# Designing a minibinder for Replication factor A protein 3

The binder covers a largely hydrophobic surface of Replication factor A protein 3 from Agaricomycetidae, formed by the C-terminal helix and the short tail after it. At one edge, the N-terminal loop and a nearby strand add a polar, positively charged patch.

Target sequence: MVEISSPRVNSARLAAFVGRTVRVPCKVLKFQGSSAIVEACDGGNIEVRLSPSNELTATYVEIIGQVLGDATIKFLGAVSLDSDKELDMKLVNDVVELTFDPRFKKMFPQ

Starting binder, 92 residues: QKLFEKELKKSELVVIEDGDDQYFFFARYAIRSFPDGDNIKFLLYRRDDADEYDIDDLGELILEISLNASLFASMEDIQFEAMLKIIKELKQ

A model of the two together, with the target as the first chain:
């Protein structure tokens, strides 16, 4: 369980969080060597670096990871999103962007 | 979709807290959230008068959400899920 709520980000916001832990709602596209390539809720691709013991088997996931660069994160964990039939990535992105709106900080303290 | 987003971005957000209840007023809507046993409830209202922030008269209830708090790691996760449902409703 994530004790302190890491911010949810899309691909466009990743660069602002280099060195920090974030949550990325995304779709797993393919595996490439020791990495997974995922599509974030804004449509951008992110490389997720895995270690040999990591497993990433769901298609729709929320990746918890440390940001390494503008389009790269280090895998720390994942939560499957496959069971949420109401989940629409454009809708998810709209809410992600609301969490960074200063007017909504009482609802989404960050 | 664009019209809704434009209106939301221009709207003042007013927050009132009353005991365990929180009230979020924006545009012609209000969201009342409160704990209810093991659940957190979110009630979405369409207000009759967008110029008044009256917690005793929120207008027409248009959506009720009840989320079991034990299924989520944090309140932020509960609020994120509730806003997914609310924004989906408002875009219809």
């Amino acid at each position: 369980m994530v004790e302190i709520s890491s911010p949810r980000v899309n691909s466009a916001r990743l660069a602002a969080f280099v060195g920090r832990t974030v949550r990325v709602p995304c779709k797993v596209l393919k595996f490439q060597g020791s990495s997974a390539i995922v599509e974030a809720c804004d449509g951008g691709n992110i490389e997720v670096r895995l270690s040999p013991s990591n497993e990433l088997t769901a298609t729709y996931v929320e990746i918890i990871g440390q940001v390494l660069g503008d389009a790269t994160i280090k895998f720390l964990g994942a939560v499957s999103l496959d069971s949420d039939k109401e989940l629409d990535m454009k809708l998810v992105n709209d809410v992600v962007e609301l969490t960074f709106d200063p007017r909504f900080k009482k609802m989404f303290p960050q | 979709q664009k019209l809704f987003e434009k209106e939301l971005k221009k709207s003042e957000l007013v927050v009132i807290e009353d005991g365990d209840d929180q009230y979020f007023f924006f545009a012609r809507y209000a969201i009342r959230s409160f704990p209810d046993g093991d659940n957190i409830k979110f009630l979405l209202y369409r207000r009759d008068d967008a110029d008044e922030y009256d917690i005793d008269d929120l207008g027409e209830l248009i959506l009720e959400i009840s989320l079991n708090a034990s299924l989520f790691a944090s309140m932020e996760d509960i609020q994120f899920e509730a806003m997914l449902k609310i924004i989906k409703e408002l875009k219809q």

The structures described here are models, and every effect on binding comes from comparing predictions, with nothing measured. Each mutant is built on and compared with the working design, the best version up to that point.

The binder's helix lies against target L91, V92, V95, V96 and T99 and reaches R8 and R23 in the basic patch. Its N-terminal loop and first two strands meet the tail, at target R103, F104, K106 and M107.

## The sheet and the helix beside the target's C-terminal region

The first mutant is F24Y. Binder F24, on the second strand, rests against target M107. Computed binding stays about level, and the substitution is not kept. Tyrosine holds the same contact, so the ring probably does the work and the hydroxyl adds little.

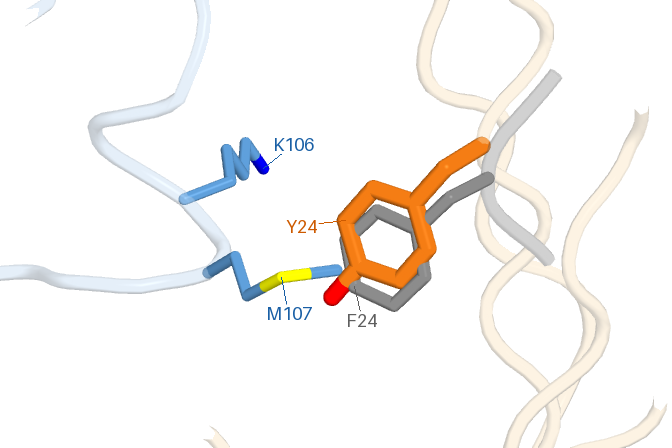
F24Y near target K106 and M107, with the old side chain in gray, the new one in orange and target residues in blue. In every panel, a dashed line is a polar contact in that particular model; a bond that most other predictions lack is treated as absent in the text.

E81W replaces a helix glutamate that sits close to the like charge of target D84. Predicted binding hardly moves, so E81 stays. The tryptophan removes that charge pairing and touches target L81, but binder D77 now lies near target E62, and some hydrophobic contacts rearrange. These gains and losses may cancel.

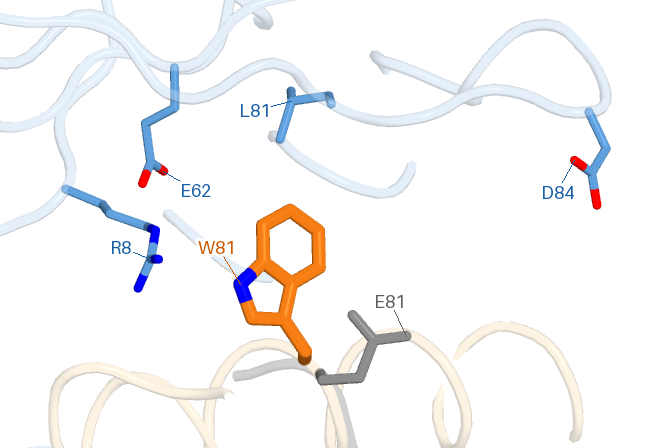
E81W with target R8, E62, L81 and D84.

Binder F80 sits in the middle of the interface, among target R8, V95, V96, T99 and F108. F80Y leaves computed binding essentially unchanged and is set aside. The tyrosine keeps only R8 and V95 from that group, yet the site appears to accept an aromatic ring with an added hydroxyl.

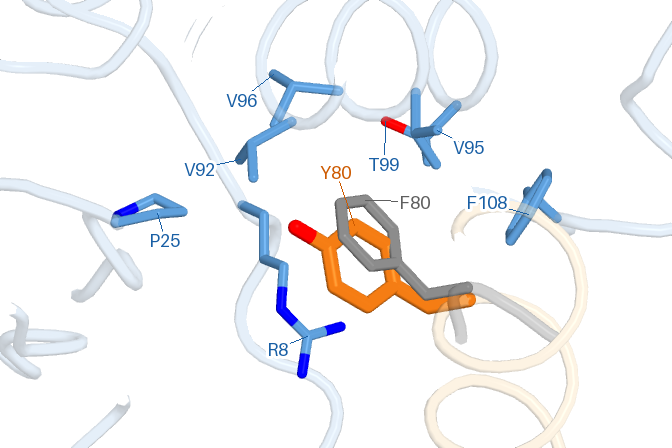
F80Y among target R8, P25, V92, V95, V96, T99 and F108.

K85R alters a binder helix position with no consistent target partner. The prediction is much the same, and lysine remains. Arginine finds no lasting partner either, as might be expected when one positive side chain replaces another away from the contact face.

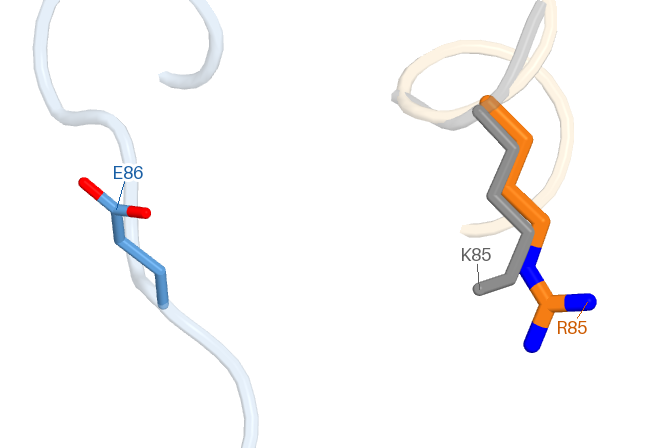
K85R and target E86.

At the end of the helix, binder K91 forms a salt bridge with target D94. K91R has no appreciable effect on predicted binding and is not adopted. Arginine preserves the bridge while coming near the positive charge of target K90. Either basic residue seems to serve.

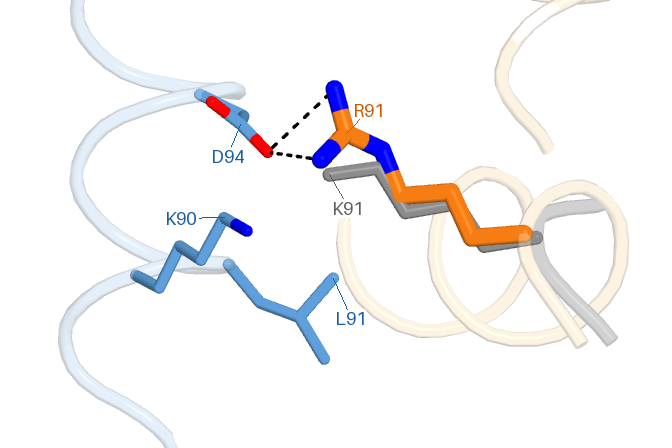
K91R with target K90, L91 and D94.

K91F puts an uncharged ring in place of the same bridging lysine. Computed binding goes down, and the working design keeps K91. The phenylalanine makes no stable contact, and a new salt bridge between binder E5 and target K90 does not make up the difference. Together with K91R, this suggests that a positive charge opposite target D94 is useful.

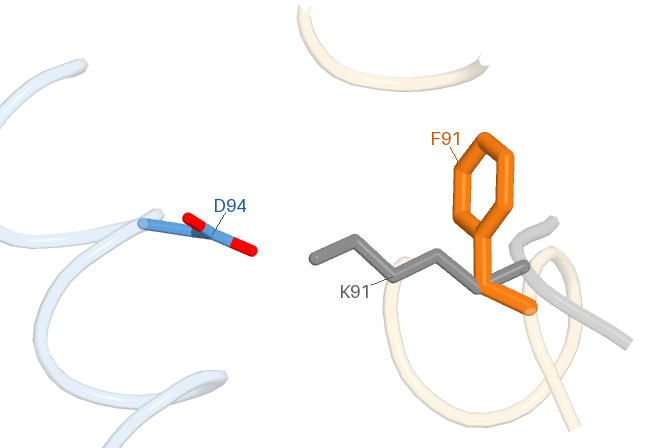
K91F and target D94.

## The central pocket and its basic rim

F80M exchanges the binder ring lying among target R8, V95, V96, T99 and F108 for a flexible hydrophobic chain. It is predicted to weaken binding greatly and is dropped. Methionine retains R8 and V95, just as tyrosine does, so the list of partners cannot explain why they differ. A broad, rigid ring probably fills this space better and offers a flat face to the arginine.

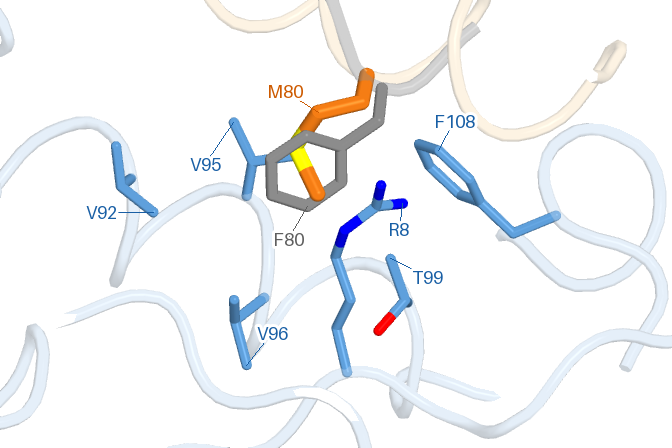
F80M among target R8, V92, V95, V96, T99 and F108.

Binder D77, a helical turn from F80, forms salt bridges with target R8 and R23. With D77A, computed binding falls steeply, so the aspartate stays. Alanine only grazes R8, and several hydrophobic contacts elsewhere also lapse. The carboxylate likely both offsets the basic patch and holds this end of the helix in position.

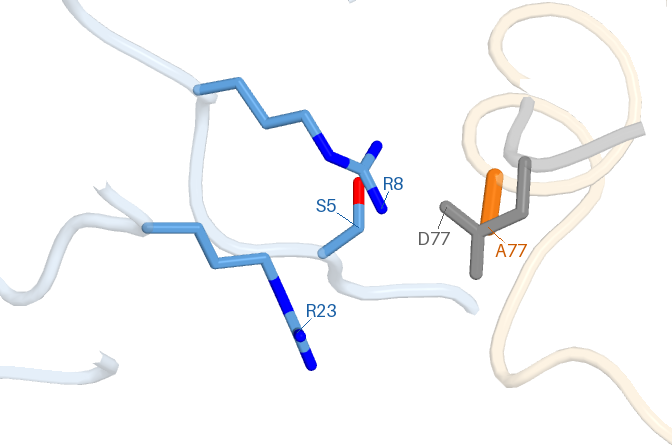
D77A with target S5, R8 and R23.

Next to it, binder E76 donates or accepts a hydrogen bond with target S5. E76H is predicted to strengthen binding and becomes the working design. The histidine lies against target T99 and F108 and hydrogen-bonds to the backbone of P109, while binder Q79 leaves target M107 and binder F80 leaves F108. A polar ring plausibly suits this border between hydrophobic side chains and exposed backbone.

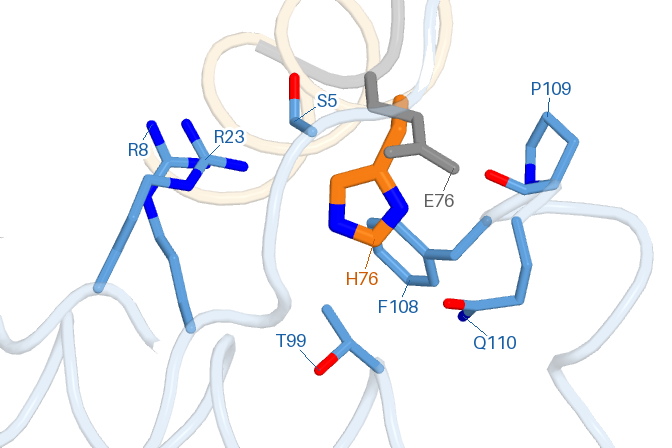
E76H with target S5, R8, R23, T99, F108, P109 and Q110.

## The sheet and helix around target M107 and V95

F24Y is now tested with H76 in place, and the original phenylalanine still touches target M107. Predicted binding again holds steady, and F24 is retained. Tyrosine keeps the M107 contact, and binder Q79 regains its own. Binder H76 loses its hydrogen bond to target P109 with no evident cost, which hints that this bond is not the main source of its benefit.

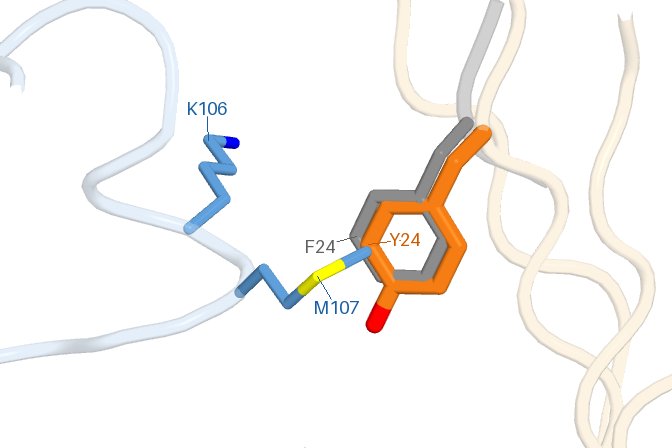
F24Y near target K106 and M107 in the design carrying H76.

F80N places a small amide where the binder's phenylalanine meets target R8, V95, V96 and T99. Computed binding drops sharply, and the mutant is discarded. The model cannot place the binder reliably, so no new contacts can be described. Asparagine presumably underfills the pocket and brings polar atoms against the valines, in keeping with a preference for an aromatic ring.

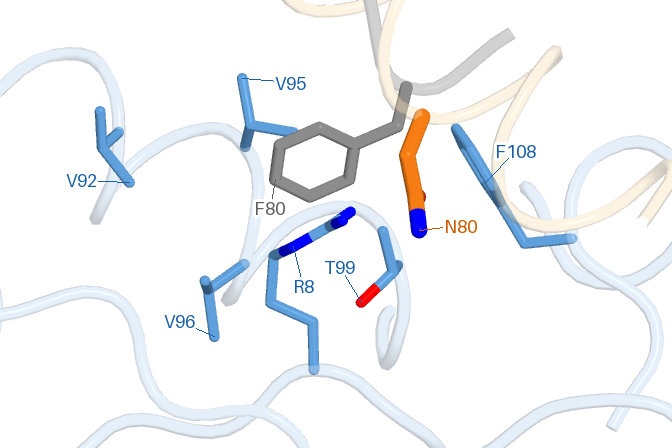
F80N with target R8, V92, V95, V96, T99 and F108.

Binder M83 nestles against target V95, M107 and F108, where the target's helix meets its tail. M83R is predicted to weaken binding severely, and methionine stays. Here too the binding arrangement becomes too uncertain to interpret. The likely cost is burying a charge among hydrophobic side chains.

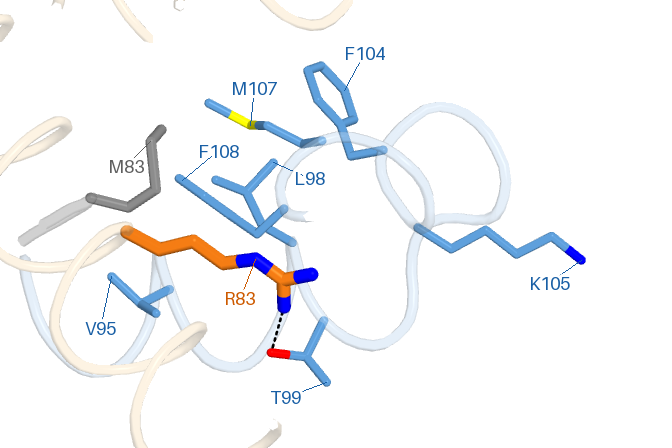
M83R with target V95, L98, T99, F104, K105, M107 and F108.

## The N-terminal loop against target R103 and F104

Binder L8 touches target F104 and makes a backbone hydrogen bond to R103. Shortening it with L8V makes little difference to computed binding, and the change is not carried forward. Valine maintains both interactions, so leucine's extra length seems unnecessary.

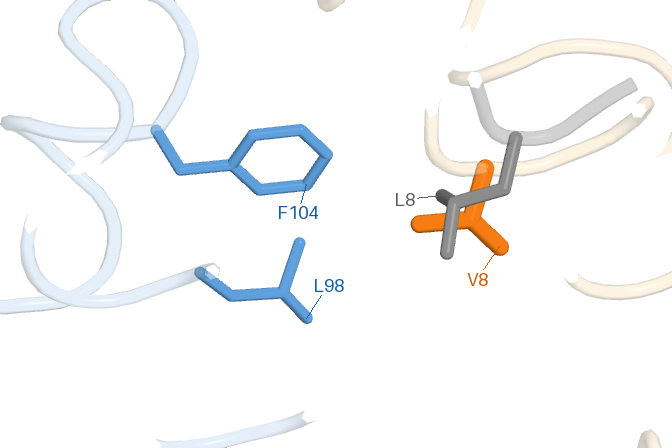
L8V with target L98 and F104.

L8S puts a small polar residue at that same contact with target F104 and R103. Computed binding goes up, and the working design now carries L8S/E76H. The serine itself has no persistent target contact, but the loop rearranges. Binder F4 comes against target F104, and binder L13 forms a backbone-to-backbone hydrogen bond with R103, as the one from binder S11 disappears. Binder E5 also moves away from the like charge of target D94.

The gain is therefore probably indirect. Leucine and valine both occupy the spot beside F104, whereas serine may release the loop to settle more favorably. The improvement also comes despite the loss of the hydrogen bond from binder H76 to target P109.

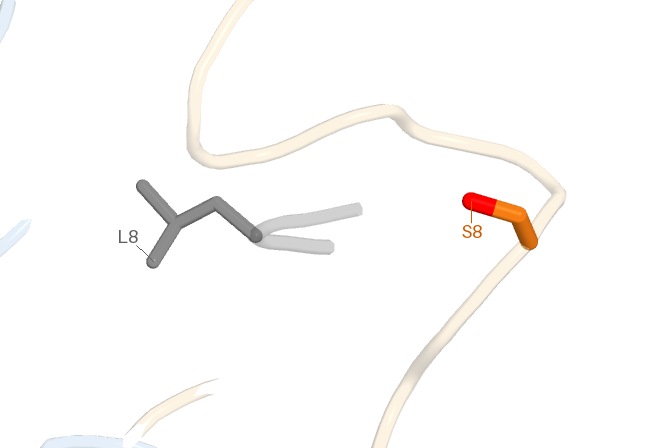
L8S, with the old binder superimposed on the new pose and no target residue close enough to be drawn.

## The start of the helix and the target's tail

H76E restores the original glutamate at a binder position whose histidine now touches only target F108. The reversal is predicted to weaken binding, so H76 stays. Glutamate also touches F108, and the contacts alone do not explain the loss. Histidine is nevertheless favored with either version of the loop, perhaps because its ring is a better neighbor for phenylalanine than a carboxylate is.

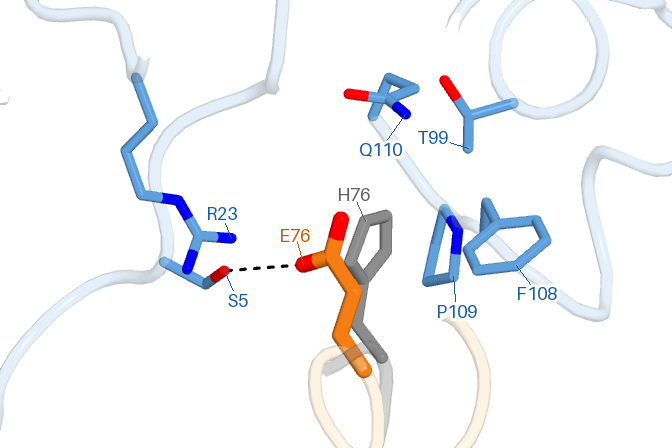
H76E with target S5, R23, T99, F108, P109 and Q110.

Binder Q79 lies along target M107 and F108. Q79Y gives about the same computed binding and is left out. Tyrosine meets the same partners, suggesting that this position has room for a ring but gains little from one.

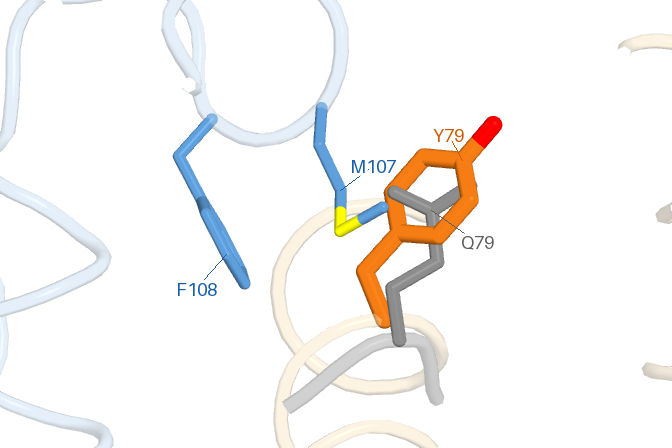
Q79Y with target M107 and F108.

In the loop just before the helix, binder S74 hydrogen-bonds to target S5. S74R brings a large fall in predicted binding, and serine is kept. The hydrogen bond disappears and the arginine sits near target R23, while binder H76 and Q79 lose their contacts with target F108 and M107, respectively. Charge repulsion and added bulk probably disturb the start of the helix.

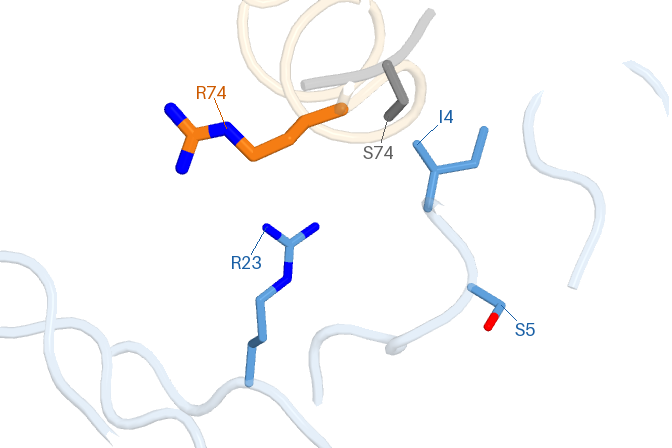
S74R with target I4, S5 and R23.

Binder L13 touches target F104 and M107, and its backbone pairs with that of R103. Computed binding is about the same with L13F, so leucine remains. Phenylalanine preserves the backbone bond and the F104 contact, but trades M107 for R103. Either hydrophobic side chain appears to fit.

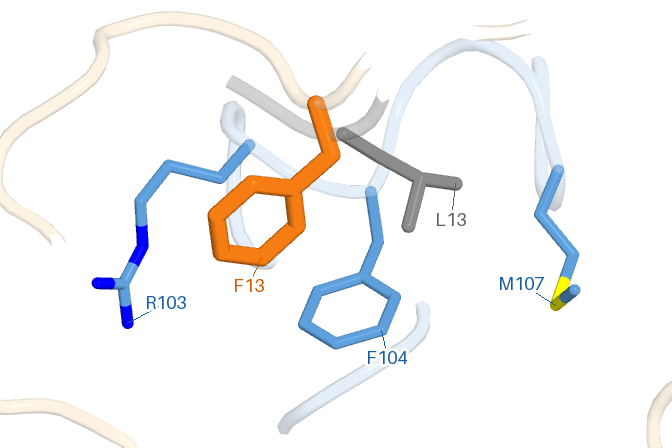
L13F with target R103, F104 and M107.

## What the target asks of a binder

The best design overall carries L8S/E76H. It is predicted to bind much more strongly than the starting binder, and its interface is modelled with confidence.

Final sequence: QKLFEKESKKSELVVIEDGDDQYFFFARYAIRSFPDGDNIKFLLYRRDDADEYDIDDLGELILEISLNASLFASMHDIQFEAMLKIIKELKQ

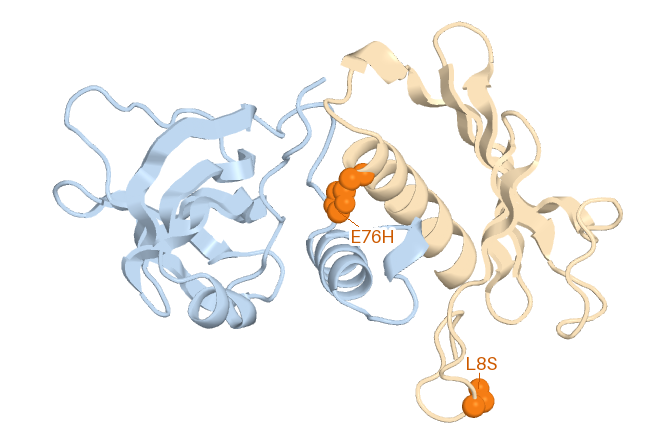
The final complex, with the target in pale blue, the binder in pale orange and the side chains that differ from the start as orange spheres.

The predictions favor a hydrophobic helix face over the target's C-terminal helix. Binder position 80 calls for an aromatic ring, phenylalanine or tyrosine, against target R8 and V95. Position 83 is well served by methionine among target V95, L98, M107 and F108. Binder L84 and I87 extend this face toward target L91, although neither is varied here.

Around that core, the models favor complementary charges: aspartate at binder 77 for target R8 and R23, and lysine or arginine at binder 91 for target D94. They prefer histidine to glutamate at 76, beside target F108, and serine to arginine at 74, beside target S5. In the N-terminal loop, serine at 8 appears to let binder F4 reach target F104 and binder L13 pair with the backbone of R103.

The changes to avoid, by these predictions, are a flexible or small polar residue at binder 80, a buried charge at 83, a long positive side chain facing the basic patch, and removal of the salt bridges at 77 or 91. The larger side chains tried at binder 13, 24, 79, 81 and 85 are tolerated but bring no computed gain.